User: The target is a nuclease from Sphingobium.

Target sequence: MILAFFISIYQPPTICTAIDGDTLRCSEIGRVRLLGIDAPEMAGHCRKGRVCAPGDPEKSKAQLARLIAPGVVISPVTRDRYGRTVAQVYVGGKNVACEMLRNGLAVYKPAWDNGGRLVADCR

Starting minibinder sequence: QEEEGGGELSEEERKLMRKLEAQMRKVLENRKSRKDADGNTIYYVLDENGNEYPPMPEQWVAEMEAYLAAA

The two are predicted to dock like this:
């Protein structure tokens, strides 16, 4: 006997921790970088001559950690040249990178936003 | 009848969106182009040190333009 139910799309949350304001470490996936944003660098990590995101890196990390604490849904977009997953990341249907931008804790990098996918999502 | 007018942006969200869209327009206006090894056109911008950001395939440029035209 086959019971045909309406299949709803359910994505169980993934447990992640914040490494800094734009990078997570997630169970089974490893490192995940938020699409299209750049967060302030932890002490000593902004190379000379580079324009690094302004702000307090500890505040950005702490806010990201708070946002992702319930567990996240990860939607991979691409990999960077270092092999890290670059993704859209959601909590409760809300895009985490958009929240970092709304709070002024990261800056938008259009050249990193694969066809405008982040900005379209923040809308 | 469960549909609300959900997704209405606050004034602060509209301001953010205008800022992000302006930054996207600037990248498109300042983009450079080159041919890859297969002869395809790739778009790119330079960082503050004169290095290329990751290249933007023609499809990404078209998608950004389509987004901005509808915004």
């Amino acid at each position: 006997m086959i019971l045909a139910f309406f299949i709803s799309i359910y994505q169980p949350p993934t447990i992640c921790t914040a490494i800094d304001g734009d990078t997570l470490r997630c169970s089974e996936i490893g490192r995940v970088r938020l699409l299209g944003i750049d967060a302030p660098e932890m002490a000593g990590h902004c190379r000379k001559g580079r324009v690094c995101a302004p702000g307090d890196p500890e505040k950005s990390k702490a806010q990201l950690a708070r946002l992702i604490a319930p567990g996240v849904v990860i939607s991979p977009v691409t990999r960077d040249r270092y092999g890290r997953t670059v993704a859209q990341v959601y909590v409760g249907g809300k895009n985490v990178a958009c929240e970092m931008l709304r709070n002024g804790l990261a800056v938008y990098k259009p050249a990193w936003d694969n066809g405008g996918r982040l900005v379209a999502d923040c809308r | 009848q469960e549909e609300e007018g959900g997704g209405e942006l606050s004034e602060e969200e509209r301001k953010l969106m205008r800022k992000l869209e302006a930054q996207m327009r600037k990248v498109l206006e300042n983009r450079k182009s080159r041919k890859d090894a297969d002869g395809n056109t790739i778009y790119y911008v330079l960082d503050e040190n004169g290095n290329e950001y990751p290249p933007m395939p023609e499809q990404w440029v078209a998608e950004m333009e389509a987004y901005l035209a509808a915004a």

All structures and outcomes here are computed, and none is confirmed by experiment.

In which direction does Gln23→Lys in the binder push binding?

Advisor: Sharply downward, in the prediction. Gln23, in the binder's first helix, rests against the target's Tyr108. Lysine may put an unwelcome charge there, but the variant has no reliable pose to check. The starting design remains the running best.

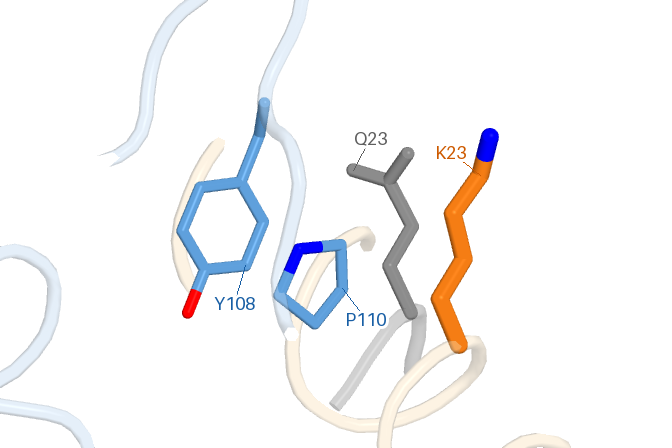
Gln23→Lys overlaid on the earlier pose near target Tyr108 and Pro110, with the old side chain gray, the new one orange and target residues blue. Dashes in these pictures mark polar contacts in a single prediction; only those that persist from model to model count as bonds in the text.

User: How does Glu21→Arg + Val27→Ser + Glu63→Arg affect the favourability of binding?

Advisor: Predicted favourability falls, so the set is dropped. Binder Glu21 and Glu63 originally form salt bridges with target Arg123 and Arg117, while Val27 touches target Pro110. Reversing both charges could cause repulsion, but the new pose is uncertain and no single substitution can be blamed.

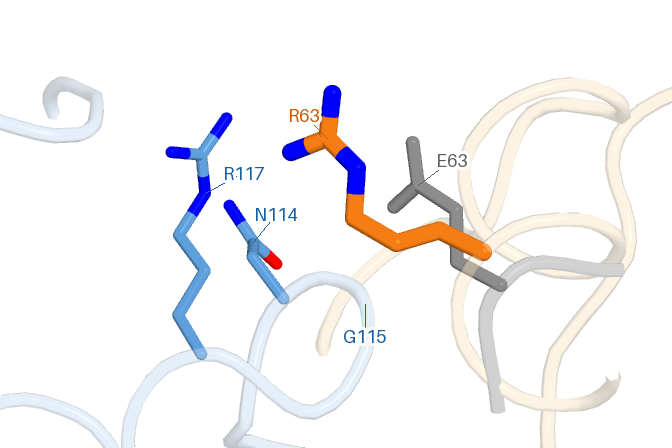
Glu63→Arg with target Asn114, Gly115 and Arg117.

User: With Ala71→Pro, does the binder become more or less sticky?

Advisor: Less sticky, as modelled. Ala71 ends the binder and has no steady contact with the target, and the variant cannot be placed reliably. The contacts do not explain this loss.

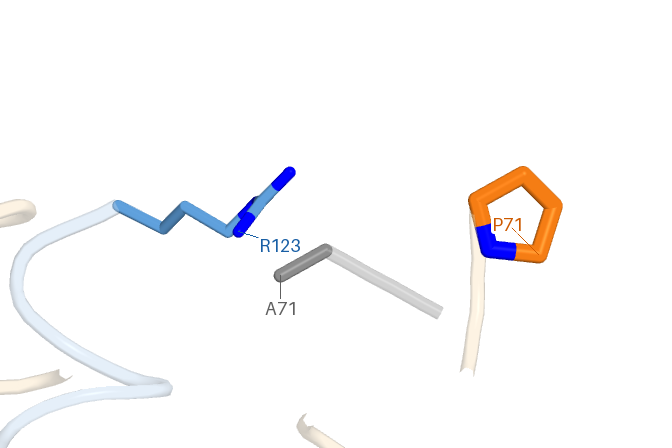
Ala71→Pro overlaid on the earlier pose, with target Arg123.

User: Which way does Glu63→Gln move binding?

Advisor: Predicted binding drops steeply. Glu63, in the binder's second helix, lies against target Gly115 and pairs with Arg117. Glutamine keeps the size but removes the charge, which suggests that the charge matters, though the new contacts are uncertain.

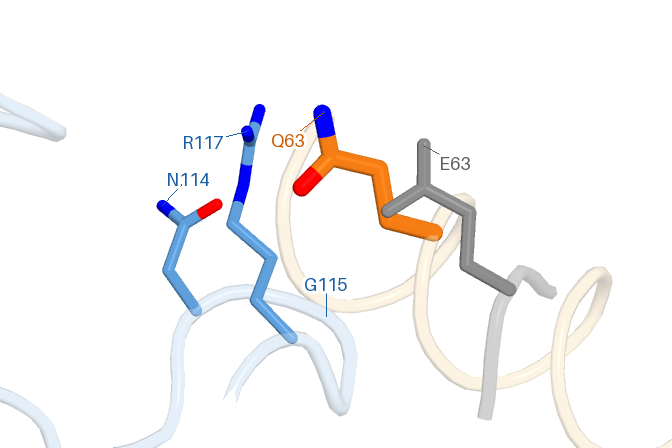
Glu63→Gln with target Asn114, Gly115 and Arg117.

User: What does Asn49→Arg do to the favourability of binding?

Advisor: It is computed to fall a long way. Asn49, in a binder loop, only grazes target Gly49 and Arg50. A long, positive side chain might be repelled by Arg50, but no dependable pose confirms this.

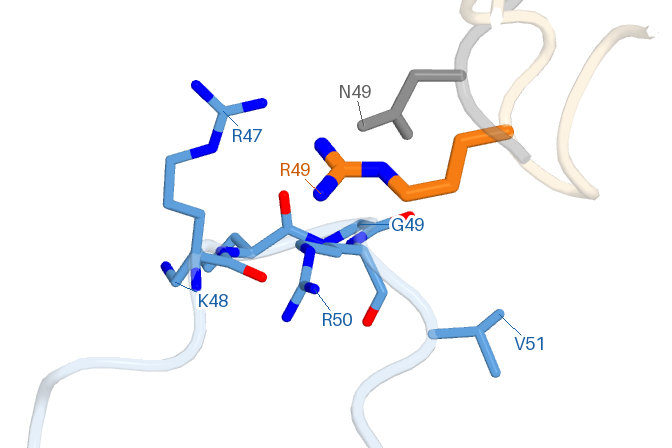
Asn49→Arg overlaid on the earlier pose, with target Arg47 through Val51.

User: Does Val27→Ile change how sticky the binder is?

Advisor: Yes, it is predicted to be far less sticky. Val27, in the first helix, meets target Pro110. Isoleucine adds just one carbon, so space may be tight, although its placement is unresolved.

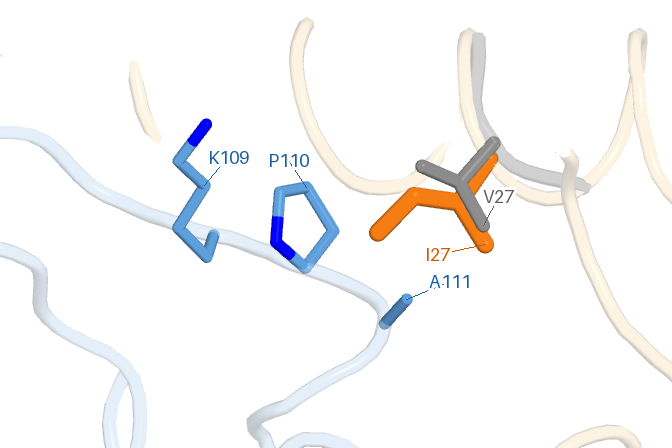
Val27→Ile overlaid on the earlier pose, with target Lys109, Pro110 and Ala111.

User: Where does Met17→Tyr take binding?

Advisor: Downward, in the prediction. Met17, in the first helix, nestles against target Val119, Cys122 and Arg123. A rigid ring may fit there less well than flexible methionine, but the variant yields no trustworthy pose.

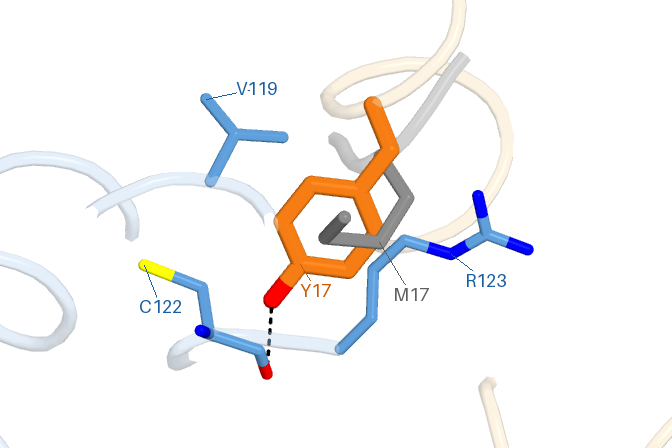
Met17→Tyr with target Val119, Cys122 and Arg123.

User: How favourable is binding with Met24→Val + Glu48→Tyr + Ala71→Gln?

Advisor: Much less favourable, as modelled. In the running best, Met24 touches target Val119, Glu48 touches target Val51, and Ala71 has no steady partner. Valine may be too short to replace methionine, but the pose is uncertain and the effects cannot be separated.

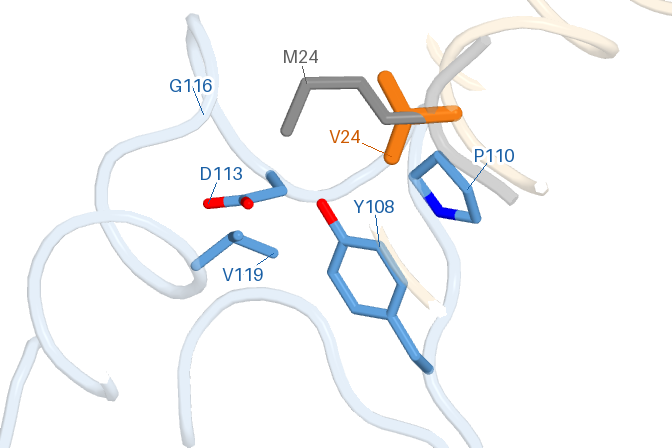
Met24→Val overlaid on the earlier pose, with target Tyr108, Pro110 and Val119.

User: Is the binder more or less sticky with Glu48→Arg?

Advisor: Far less sticky, by prediction. The binder's loop residue Glu48 sits against target Val51, next to Arg50. Positive charge may suit that neighbourhood poorly, though where the new arginine goes is unclear.

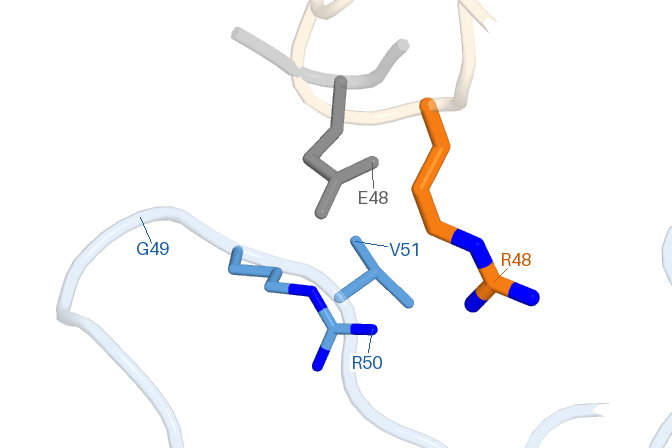
Glu48→Arg overlaid on the earlier pose, with target Gly49, Arg50 and Val51.

User: In which direction does Glu63→Arg alone push binding?

Advisor: Strongly downward, as computed. No reliable pose emerges, but as with glutamine, the acid that pairs with target Arg117 is gone. The earlier combination containing this substitution loses less, which the contacts do not explain.

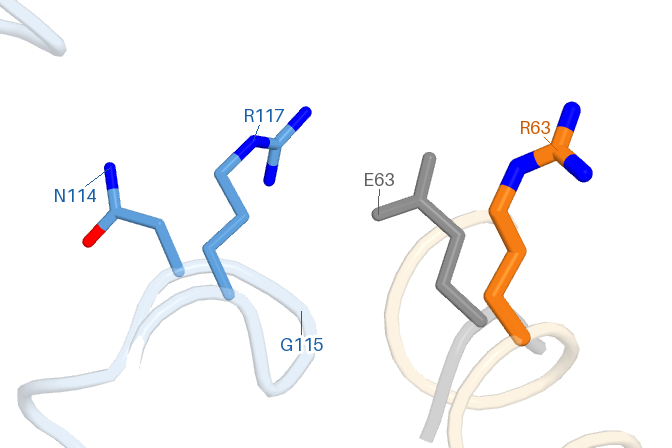
Glu63→Arg overlaid on the earlier pose, with target Asn114, Gly115 and Arg117.

User: How is the favourability of binding affected by Leu16→Asp?

Advisor: Predicted favourability falls greatly, and the starting design is still the running best. Leu16, in the first helix, lies against target Leu101 and Arg102. Short, charged aspartate probably cannot replace that hydrophobic packing, although its own contacts are unresolved.

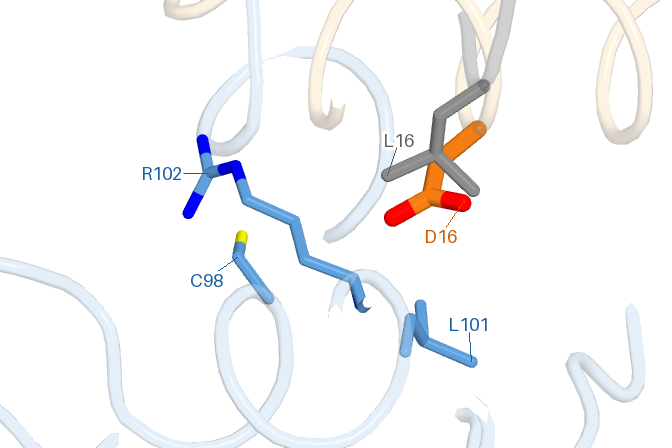
Leu16→Asp overlaid on the earlier pose, with target Cys98, Leu101 and Arg102.

User: What happens to stickiness with Tyr53→Glu?

Advisor: The binder is predicted to become far stickier, and this variant is the new running best. Tyr53, in the binder's third strand, leans on target Ala111 and Trp112. Glutamate instead forms a salt bridge with target Lys109, suggesting that this spot suits a polar partner better than a bulky ring.

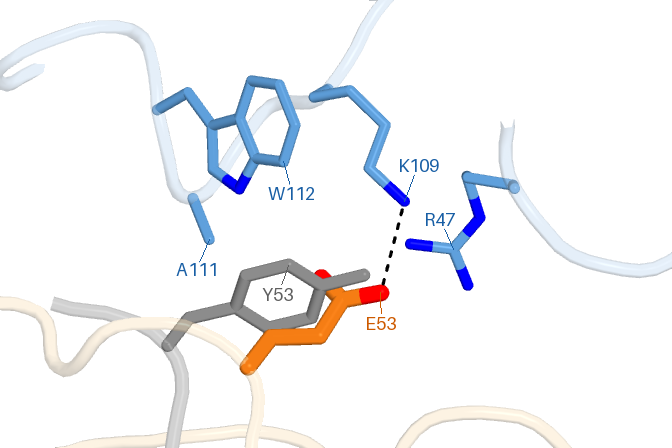
Tyr53→Glu with target Arg47, Lys109, Ala111 and Trp112.

User: Which way does adding Trp60→Glu move binding?

Advisor: Upward, in the prediction, so it is carried forward with Glu53. Trp60, in the second helix, covers target Asn114 and Gly115. Glutamate keeps those contacts and adds a hydrogen bond to Asn114, a plausible source of the gain. Relative to the previous running best, binder Glu63 also picks up its salt bridge to target Arg117, while Tyr67 loses a hydrogen bond to target Arg123.

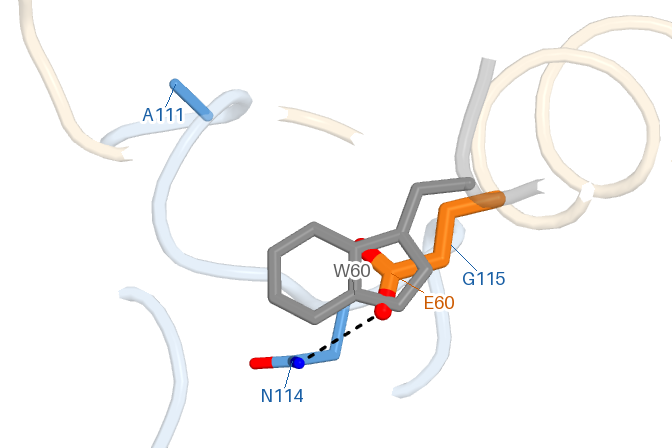
Trp60→Glu with target Ala111, Asn114 and Gly115.

User: What does Glu60→Leu do to the favourability of binding?

Advisor: It goes down, as modelled, so Glu60 stays. Leucine still touches target Asn114 and Gly115, but its side chain cannot make the hydrogen bond. That fits a preference for a polar residue here.

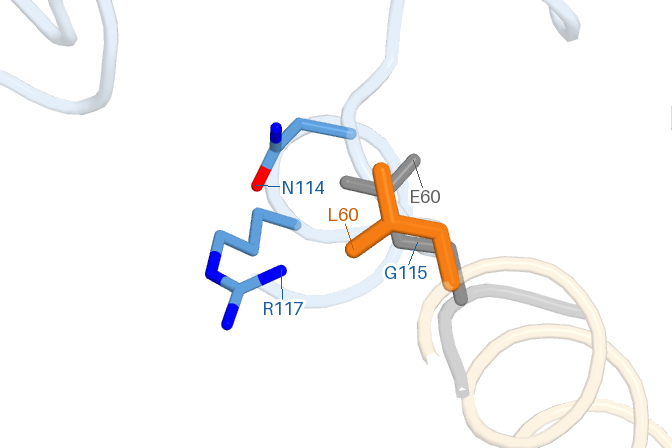
Glu60→Leu with target Asn114, Gly115 and Arg117.

User: Does Leu16→Phe + Val27→Asp + Asn49→Asp make the binder more or less sticky?

Advisor: Much less sticky, by prediction, so the running best stands. Each position keeps its target neighbours: Phe16 meets Leu101 and Arg102, Asp27 meets Pro110, and Asp49 grazes Gly49 and Arg50. Binder Leu20 and Met24 gain contacts with target Cys122 and Tyr108 respectively, but Glu63 loses its bridge to target Arg117. That loss, or a charge against nonpolar Pro110, could be responsible; neither is isolated.

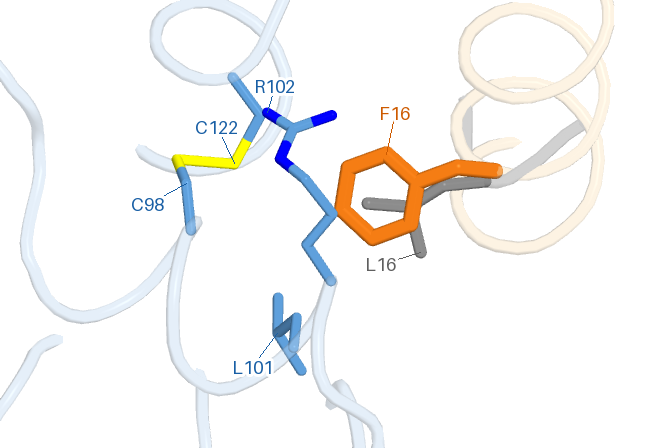
Leu16→Phe with target Cys98, Leu101, Arg102 and Cys122.

User: Where does Leu16→Phe + Pro54→Gly + Glu60→Gln take binding?

Advisor: Upward, as computed, and all three enter the running best. Phe16 keeps leucine's contacts with target Leu101 and Arg102. Pro54, in a binder loop, rests on target Trp112, whereas glycine only brushes it and Ala111. Gln60 stays against target Asn114 and Gly115 without glutamate's hydrogen bond, so that bond appears dispensable here.

Elsewhere, binder Leu20 reaches target Cys122 and Tyr67 regains its hydrogen bond to target Arg123. The credit belongs to the set, especially as Phe16 also appears in the preceding, losing variant.

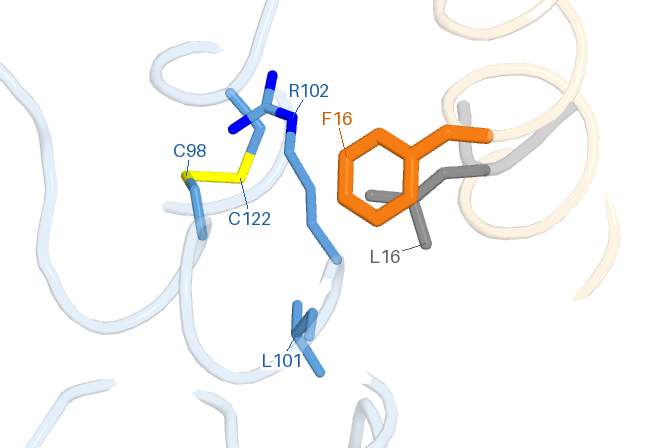
Leu16→Phe with target Cys98, Leu101, Arg102 and Cys122.

User: How does Glu48→Thr affect the favourability of binding?

Advisor: It is predicted to stay about the same, and Glu48 is retained. Threonine only skims target Val51, where glutamate makes fuller contact. Neither that packing nor the negative charge seems essential, so arginine's earlier loss may reflect its positive charge or bulk.

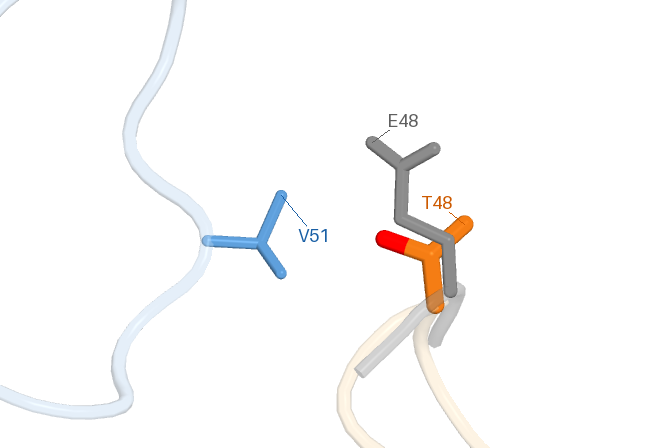
Glu48→Thr with target Val51.

User: Does Glu53→Gln change how sticky the binder is?

Advisor: It is about equally sticky, as modelled, so Glu53 stays. The salt bridge to target Lys109 gives way to a hydrogen bond with target Trp112. One polar interaction apparently compensates for the other.

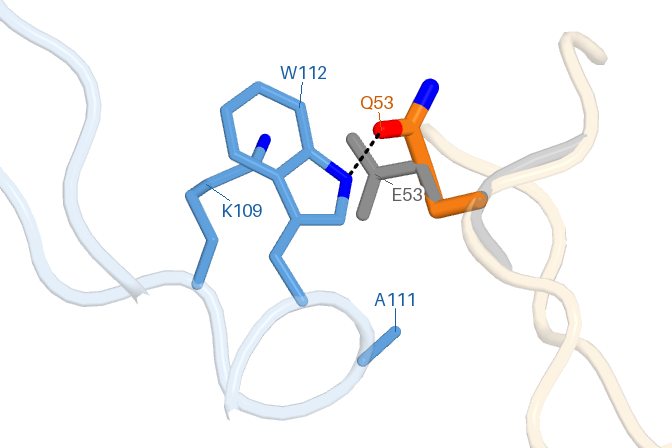
Glu53→Gln with target Lys109, Ala111 and Trp112.

User: In which direction does Glu53→Val push binding?

Advisor: Steeply downward, in the prediction, so it is not kept. Valine loses the bridge to target Lys109 and scarcely reaches Ala111 and Trp112. The binder shifts, taking Glu48 off target Val51 and Gln60 off target Gly115. Together with tyrosine, glutamate and glutamine, this suggests that position 53 needs a flexible side chain that makes a polar bond.

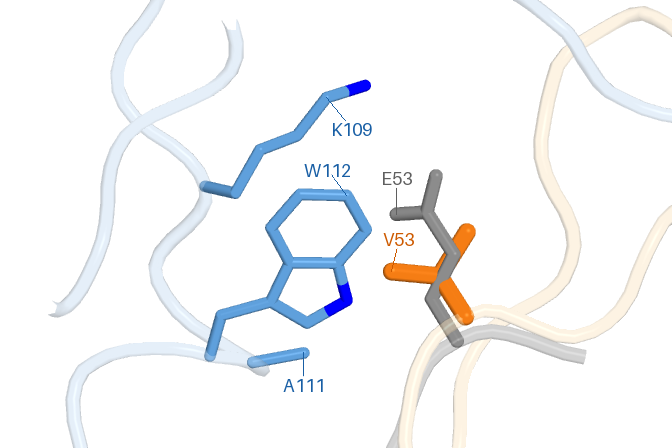
Glu53→Val with target Lys109, Ala111 and Trp112.

User: Which design is best overall?

Advisor: The one carrying Leu16→Phe + Tyr53→Glu + Pro54→Gly + Trp60→Gln. It is predicted to bind far better than the start, with a confidently modelled interface.

Final sequence: QEEEGGGELSEEERKFMRKLEAQMRKVLENRKSRKDADGNTIYYVLDENGNEEGPMPEQQVAEMEAYLAAA

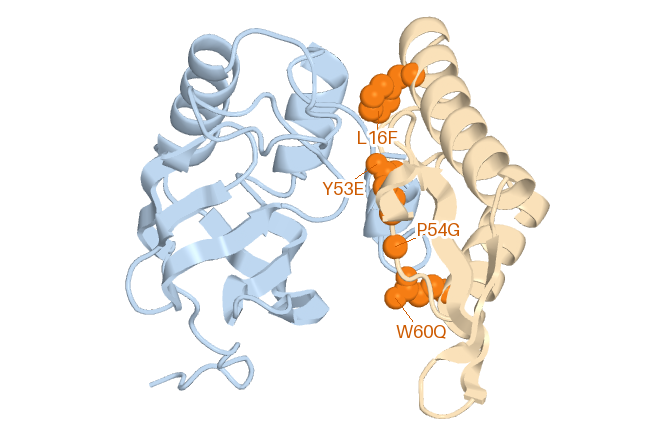
The final complex, with the target pale blue, the binder pale orange and side chains that differ from the start as orange spheres.

User: What does this target want from a binder?

Advisor: The predictions favour hydrophobic packing flanked by polar partners. In the binder's first helix, Phe16, Met17, Leu20, Met24 and Val27 cover a target surface that includes Leu101, Tyr108, Pro110, Val119 and Cys122. Leucine or phenylalanine suits position 16, methionine 17 and valine 27. Alongside them, Gln23 meets target Tyr108, and Glu21 and Tyr67 engage target Arg123, though the latter two are never varied alone.

The favoured polar choices are glutamate or glutamine at binder position 53, facing target Lys109 and Trp112, and glutamate at 63, facing target Arg117. Position 60, beside target Asn114, does well with glutamate, or with glutamine in the final combination. Position 48 tolerates threonine.

The predictions disfavour positive charge at binder positions 23, 48, 49 and 63, loss of the acid at 63, aspartate at 16, tyrosine at 17, isoleucine at 27, tyrosine or valine at 53, and tryptophan or leucine at 60. Many of those variants lack a reliable pose, so the preferences are clearer than their causes.